# Side-chain substitutions in a nanobody directed at a DUF6883 protein

Burying nonpolar surface favors association, but burying a charge without a partner is costly. A binder faced both effects on the DUF6883 domain-containing protein from Chromatiaceae, where lysines and glutamates lay among aliphatic and aromatic side chains. All structures and effects on binding described here were computed, not measured.

Target sequence: MKIPNYSNAVVEARKVADYLLSLKHPEGESKARFFLGWGFSRRRWQLLASALTKHAEENDYSAAIQGKHGTKYVVVGSISAPKGTTPPIKTIWMVDDEEEYPRLITAYPES

Starting nanobody (VHH): EVQLVESGGGLVQAGGSLRLSCVASGISLGGDELAWYRQPPGNERDWVATIVDSFISYADSVKGRFTVSRDNAKNTLYLQMNSLEPEDTATYYCWDRVYEIWGQGTLVTVSS

Co-folded model of the target and the binder:
């Protein structure tokens, strides 16, 4: 099964440009090294945002964790990178109880 | 109610070890990106370590001395701190990125 309402999934610009692709973010730097190394760039951050939404569209969720404020979905699958590789990643999405669309929480390499 | 509660802080001599715990209630930590931060007296919070699934990273100042781990069955995040130095004196906080919540903190004092 896919995450609910995946066609309306949201990936915030700040989460991509200022965290997942930022070598200046002390906590996020280790993730940024992977995404930048695969050919993504902060200048064209939209390519990563689009690839992350596509990741949720093309792969079934591997876990759904219900909580008091909504449901978290874990998606595992490959992402098409600008350098032509298809590295495996994990994405985590949240559907808040008051909303019907998933929003990206984080993404990282699947080892 | 959603809470993170740190414990295990205390006074320890330089070269010593402590293990901090962060227990969550009202949420499940499984699959979350979790982090430890610390705030030295009179300073801003500094990042210490992050764990998400099997992906772990550390600040350079603690690499090799601190180990983060998690026990999802106990809904608990851990920080094992070895070879403690006076510069490690701080209030230590756990952070859950999914819910964007902090714990109350636990004080670690390292004496020379």
């Amino acid at each position: 099964m896919k995450i609910p309402n995946y066609s309306n999934a949201v990936v915030e610009a700040r989460k991509v440009a200022d965290y997942l692709l930022s070598l200046k973010h002390p906590e996020g730097e280790s993730k940024a090294r992977f995404f930048l190394g695969w050919g993504f760039s902060r200048r064209r951050w939209q390519l990563l945002a689009s690839a992350l939404t596509k990741h949720a569209e093309e792969n079934d969720y591997s876990a759904a964790i219900q909580g008091k404020h909504g449901t978290k979905y874990v998606v595992v699958g490959s992402i098409s990178a600008p350098k032509g590789t298809t590295p495996p990643i994990k994405t985590i999405w949240m559907v808040d109880d008051e909303e019907e669309y998933p929003r990206l929480i984080t993404a990282y390499p699947e080892s | 109610e959603v809470q993170l509660v740190e414990s295990g802080g205390g006074l320890v001599q330089a070269g010593g070890s402590l293990r901090l715990s962060c227990v969550a209630s009202g949420i499940s930590l499984g699959g979350d990106e979790l982090a430890w931060y610390r705030q030295p007296p009179g300073n801003e919070r500094d990042w210490v370590a992050t764990i998400v699934d099997s992906f772990i990273s550390y600040a350079d100042s603690v690499k090799g001395r601190f180990t983060v781990s998690r026990d999802n069955a106990k809904n608990t995040l851990y920080l094992q701190m070895n070879s403690l130095e006076p510069e490690d004196t701080a209030t230590y906080y756990c952070w859950d990125r999914v819910y964007e919540i902090w714990g109350q903190g636990t004080l670690v004092t390292v004496s020379s």

Residues were numbered sequentially along each chain, not by an antibody scheme. Every substitution was made in the binder and compared with the baseline, the best design up to that round.

## Round 1

Val52Thr, in CDR2, made the predicted hold on the target neither tighter nor looser. Threonine, similar in shape to valine, still packed against target Tyr108. The pose shifted, adding hydrogen bonds to target Lys90 and Pro109 while losing contacts with Lys72. The baseline was retained.

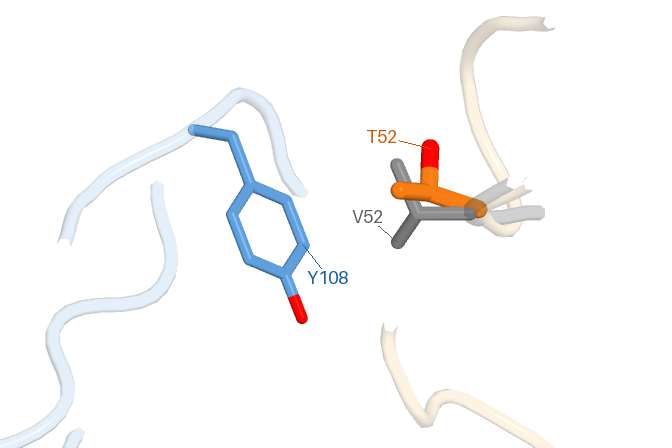
Val52Thr beside target Tyr108, with the old binder overlaid on the new pose (old side chain gray, new orange, target blue). Here and below, any dashes link polar atoms that lie close in one sampled model; the discussion ignores those that don't recur across predictions.

## Round 2

The sequence containing Val52Ile, Ser57Glu and Arg97Lys was predicted to bind more loosely and was dropped. In the baseline, Val52 met target Tyr108, Ser57 hydrogen-bonded to target Ser30, and CDR3 Arg97 engaged target Tyr19 and Glu27. The variant had no reliable pose, and no single substitution could be blamed.

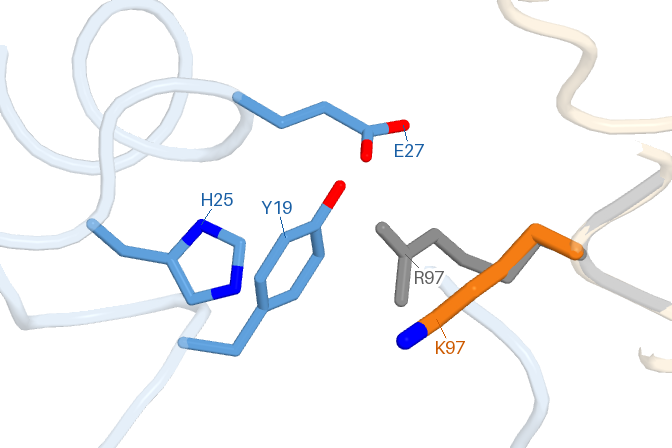
Arg97Lys overlaid on the earlier pose, with target Tyr19, His25 and Glu27.

## Round 3

The Phe55Leu complex was modelled as less tightly bound than the baseline, which stayed in place. This CDR2 phenylalanine had rested against target Ser30, Lys31, Phe34, Tyr108 and Pro109. The variant could not be placed confidently, perhaps because leucine was too small to cover that partly aromatic patch.

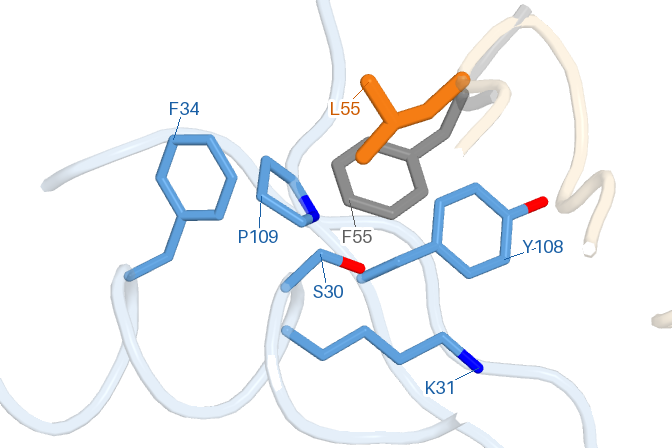
Phe55Leu overlaid on the earlier pose, with target Ser30, Lys31, Phe34, Tyr108 and Pro109.

## Round 4

In silico, Gly30Arg, Val52Thr and Tyr99Asp together raised affinity, and all were carried forward. CDR3 position 99 exchanged packing on target Met94 for a salt bridge with Lys72. CDR1 Arg30 only grazed target Ile65, and Thr52 stayed against Tyr108. The new charge pair was a plausible cause, although it was not isolated.

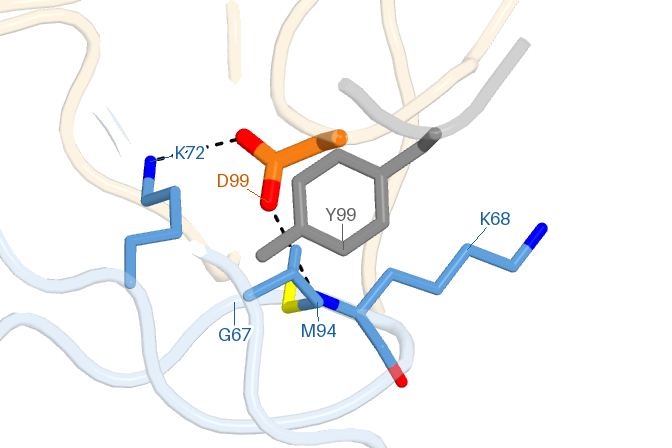
Tyr99Asp with target Gly67, Lys68, Lys72 and Met94.

## Round 5

Per the model, Ile27Tyr probably left recognition intact. The CDR1 isoleucine had packed against target Gly67, whereas tyrosine merely brushed Lys72. The ring apparently offered no advantage, and Ile27 was kept.

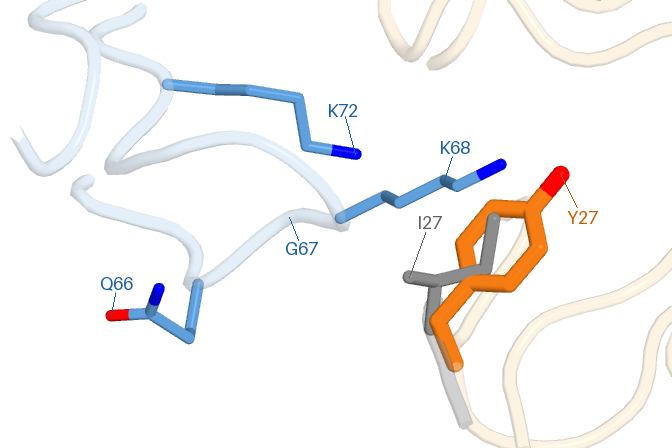
Ile27Tyr with target Gln66, Gly67, Lys68 and Lys72.

## Round 6

Introducing Glu33Arg, Ser57Ala and Glu100Arg was predicted to lower binding sharply, and the set was discarded. CDR1 Glu33 had paired with target Lys31 and hydrogen-bonded to Tyr19 and Thr106, while CDR3 Glu100 had paired with target Arg103. Ser57 had contributed little contact. No dependable pose emerged, possibly because both charge reversals turned attraction into repulsion.

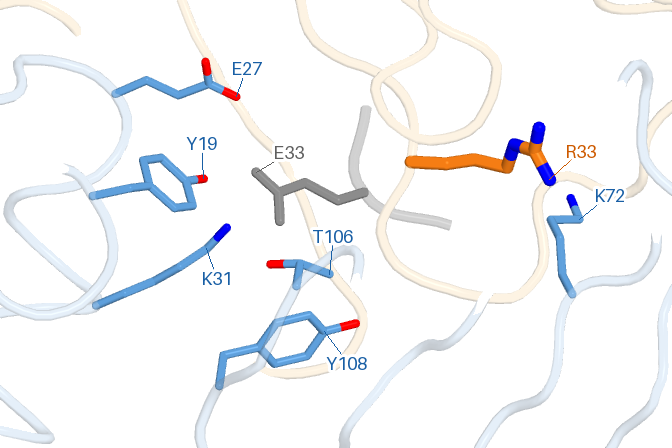
Glu33Arg overlaid on the earlier pose, with target Tyr19, Glu27, Lys31, Lys72, Thr106 and Tyr108.

## Round 7

Asp53Leu, in CDR2, loosened the predicted hold and was not adopted. The salt bridge to target Lys90 gave way to packing on Val74 and Ile92. The pose moved, and binder Ser54 lost its hydrogen bond to target Pro109. The new contacts apparently did not repay these losses.

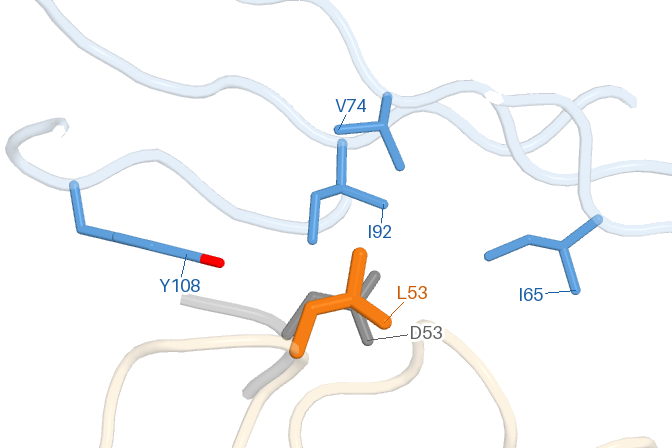
Asp53Leu, with the old binder overlaid on the new pose, near target Ile65, Val74, Ile92 and Tyr108.

## Round 8

The sequence containing Ile27Leu, Ser54Tyr and Val98Trp was expected to bind more loosely and was set aside. Ile27 had contacted target Gly67, CDR2 Ser54 had met target Tyr108 and the Pro109 backbone, and CDR3 Val98 had packed on target Lys72 and Ile92. The pose was uncertain, and either large ring might have crowded the interface.

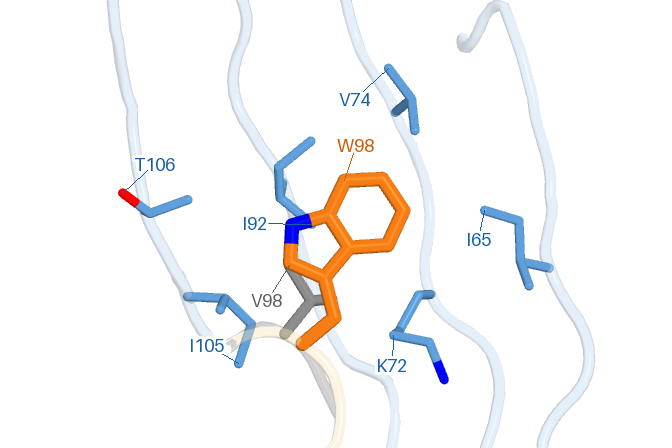
Val98Trp with target Ile65, Lys72, Val74, Ile92, Ile105 and Thr106.

## Round 9

The Gly31Val complex was predicted to bind far more tightly and became the baseline. The CDR1 glycine had scarcely reached target Ile92 and Tyr108, whereas valine packed against Ile65, Lys72 and Val74. It probably filled vacant space on a largely nonpolar strand surface.

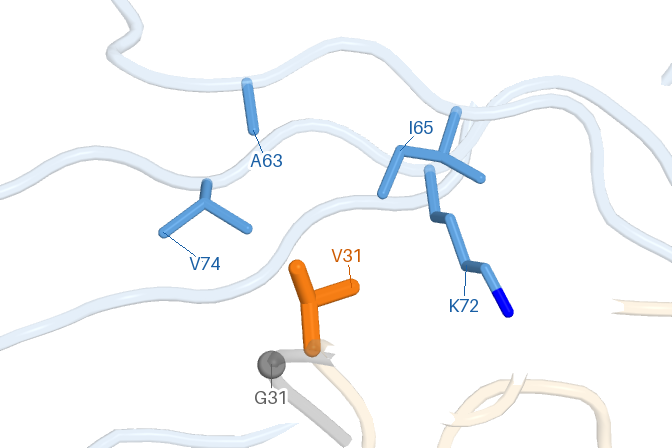
Gly31Val with target Ala63, Ile65, Lys72 and Val74.

## Round 10

In silico, Glu100Gln greatly lowered affinity, so Glu100 was retained. The salt bridge with target Arg103 disappeared, and glutamine found no stable partner. Binder Asp99 also lost a hydrogen bond involving target His69. Because the two side chains were similar in size, charge was the likely requirement.

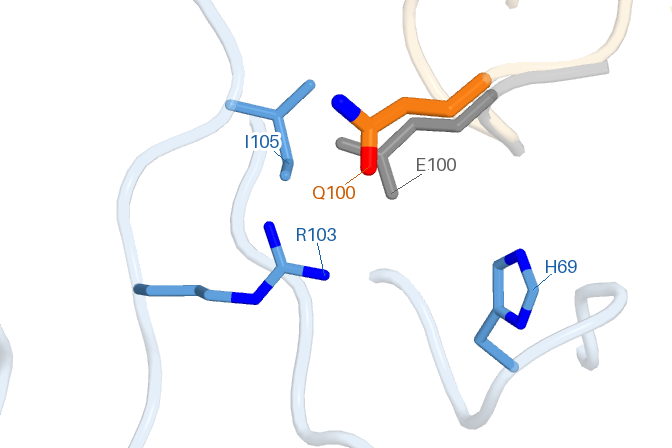
Glu100Gln with target His69, Arg103 and Ile105.

## Round 11

Per the model, Ile101Leu probably enhanced recognition, and it entered the baseline. Both isomers packed against target Lys68 from CDR3, so the contacts did not explain the gain.

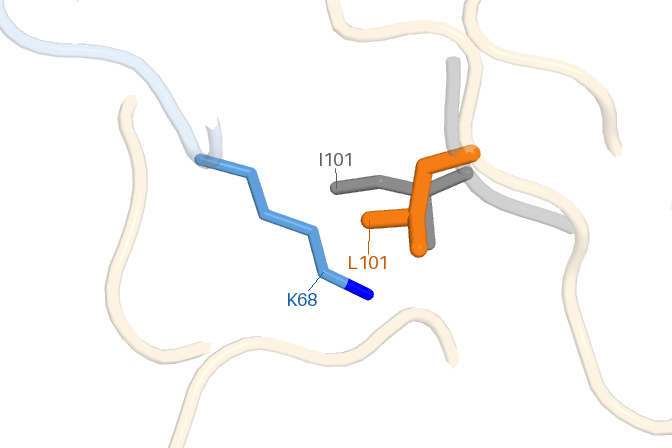
Ile101Leu beside target Lys68.

## Round 12

Introducing Ile27Arg, Ser54Gly and Arg97Leu was predicted to lower binding greatly, and none was kept. The set replaced the residue lying against target Gly67 and Lys68, removed the hydroxyl beside the Pro109 and Ser111 backbone, and eliminated the charge paired with Glu27. Without a trustworthy pose, these effects could not be separated.

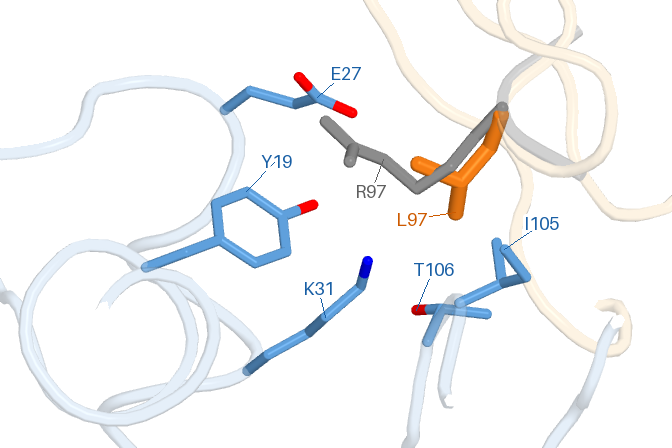
Arg97Leu overlaid on the earlier pose, with target Tyr19, Glu27, Lys31, Ile105 and Thr106.

## Round 13

Thr52Met made the predicted hold much looser and was rejected. Methionine kept the contact with target Tyr108 and also reached Lys31. However, binder Ser54 lost its contacts with target Tyr108 and Pro109, and binder Phe55 left target Lys31. The longer side chain seemed to displace its neighbors.

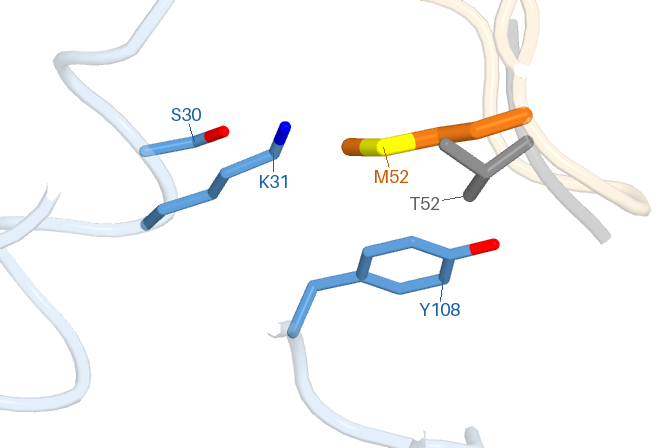
Thr52Met with target Ser30, Lys31 and Tyr108.

## Round 14

The sequence containing Arg30Trp, Asp53Trp and Ser54His was expected to bind far more loosely, leaving the baseline unchanged. Arg30 had packed on target Ile65, Asp53 had paired with Lys90, and Ser54 had hydrogen-bonded to the target's C-terminal backbone. The variant lacked a credible pose, consistent with added bulk and lost polar contacts.

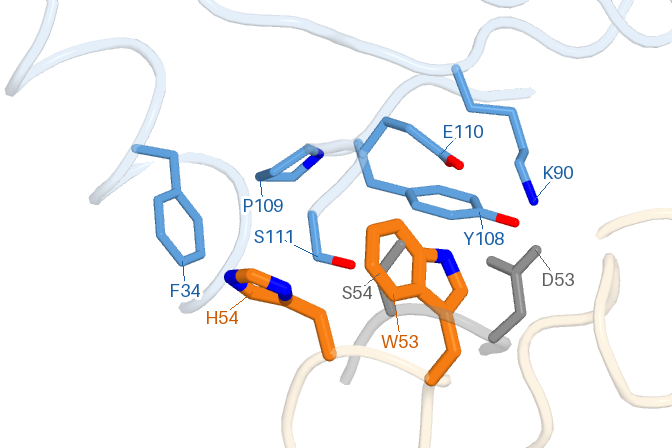
Ser54His and Asp53Trp with target Phe34, Lys90, Tyr108, Pro109, Glu110 and Ser111.

## Round 15

The Leu101Val complex was modelled as much less tightly bound, and leucine was kept. Valine made no lasting target contact, probably being too short to reach Lys68. Binder Val2, Ile27 and Ser28 also lost contacts with target Lys68, Gly67 and Lys72, respectively.

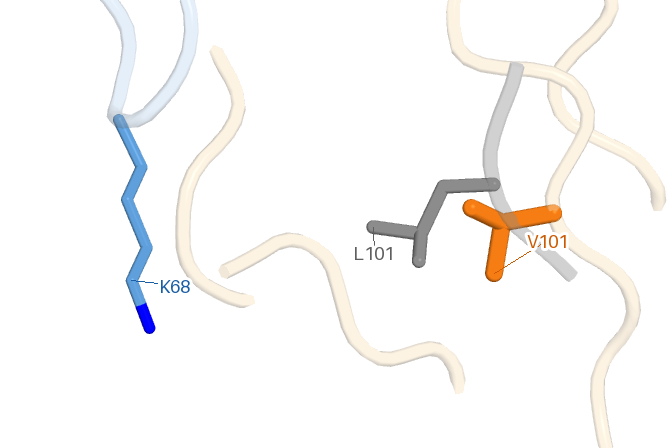
Leu101Val beside target Lys68.

## Round 16

In silico, Asp32Asn lowered affinity and was not carried forward. This CDR1 residue had packed against target Lys72 and formed a salt bridge with it, whereas asparagine offered only a hydrogen bond. The neutral amide was presumably a weaker partner for lysine.

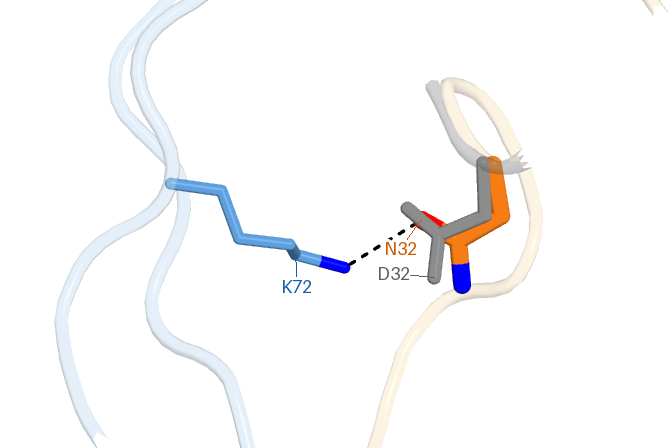
Asp32Asn beside target Lys72.

## Round 17

Per the model, Asp99Phe probably impaired recognition severely, so Asp99 remained. Phenylalanine could reproduce neither the salt bridge to target Lys72 nor the hydrogen bond to the Lys68 backbone, and the pose was unresolved. Tyrosine had been accommodated here in the starting design, which suggested lost polar contacts more than bulk alone.

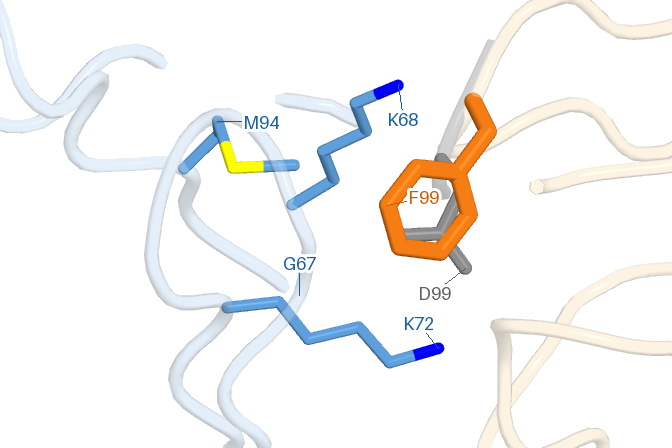
Asp99Phe with target Gly67, Lys68, Lys72 and Met94.

## Round 18

Introducing Thr50Arg was predicted to lower binding markedly, and it was discarded. The CDR2 threonine had only lightly contacted target Glu27. Arginine offered a complementary charge but yielded no convincing pose, perhaps for lack of room beside a glutamate already engaged by binder Tyr37, Trp47 and Arg97.

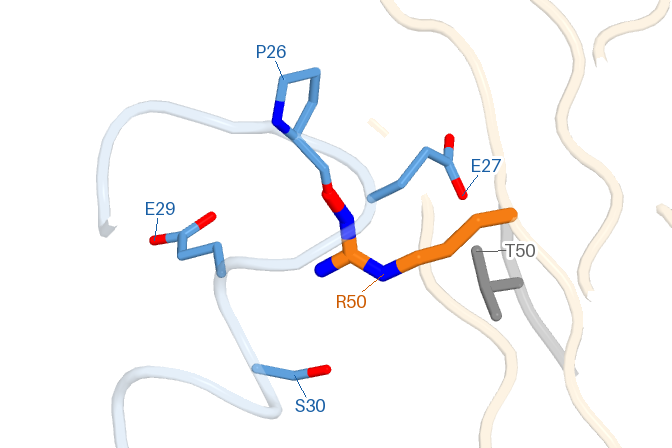
Thr50Arg with target Pro26, Glu27, Glu29 and Ser30.

## Best design and site preferences

The best design, from round 11, carried Gly30Arg, Gly31Val, Val52Thr, Tyr99Asp and Ile101Leu. It had a confidently modelled interface and was predicted to bind far better than the starting nanobody.

Final sequence: EVQLVESGGGLVQAGGSLRLSCVASGISLRVDELAWYRQPPGNERDWVATITDSFISYADSVKGRFTVSRDNAKNTLYLQMNSLEPEDTATYYCWDRVDELWGQGTLVTVSS

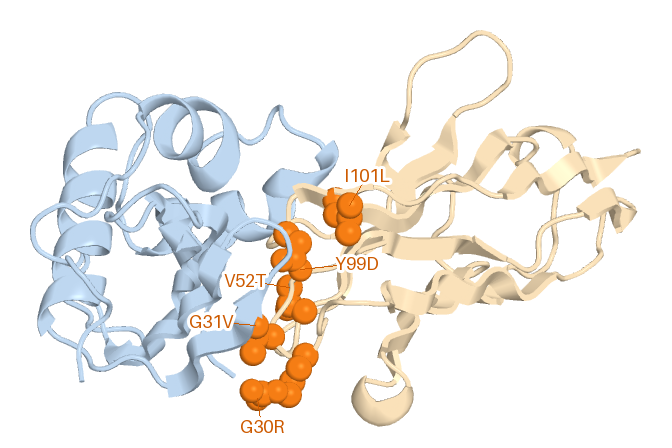
The final complex, with the target pale blue, the binder pale orange and side chains differing from the start as orange spheres.

The predictions favored acidic partners for the target's basic residues: binder Asp32 and Asp99 for Lys72, Asp53 for Lys90, and Glu100 for Arg103. Binder Glu33 and Arg97 paired with target Lys31 and Glu27, respectively, although neither was varied alone.

Among the packing positions, the predictions favored valine over glycine at binder position 31, against target Ile65 and Val74. They also favored phenylalanine at 55 against target Phe34 and Tyr108, compact threonine or valine at 52, and leucine at 101 against target Lys68. They argued against neutralizing the acidic partners, shortening residues 55 or 101, and placing long side chains at 50 or 52. Added bulk was clearly favored only where it appeared to fill empty space while sparing the surrounding charge pairs.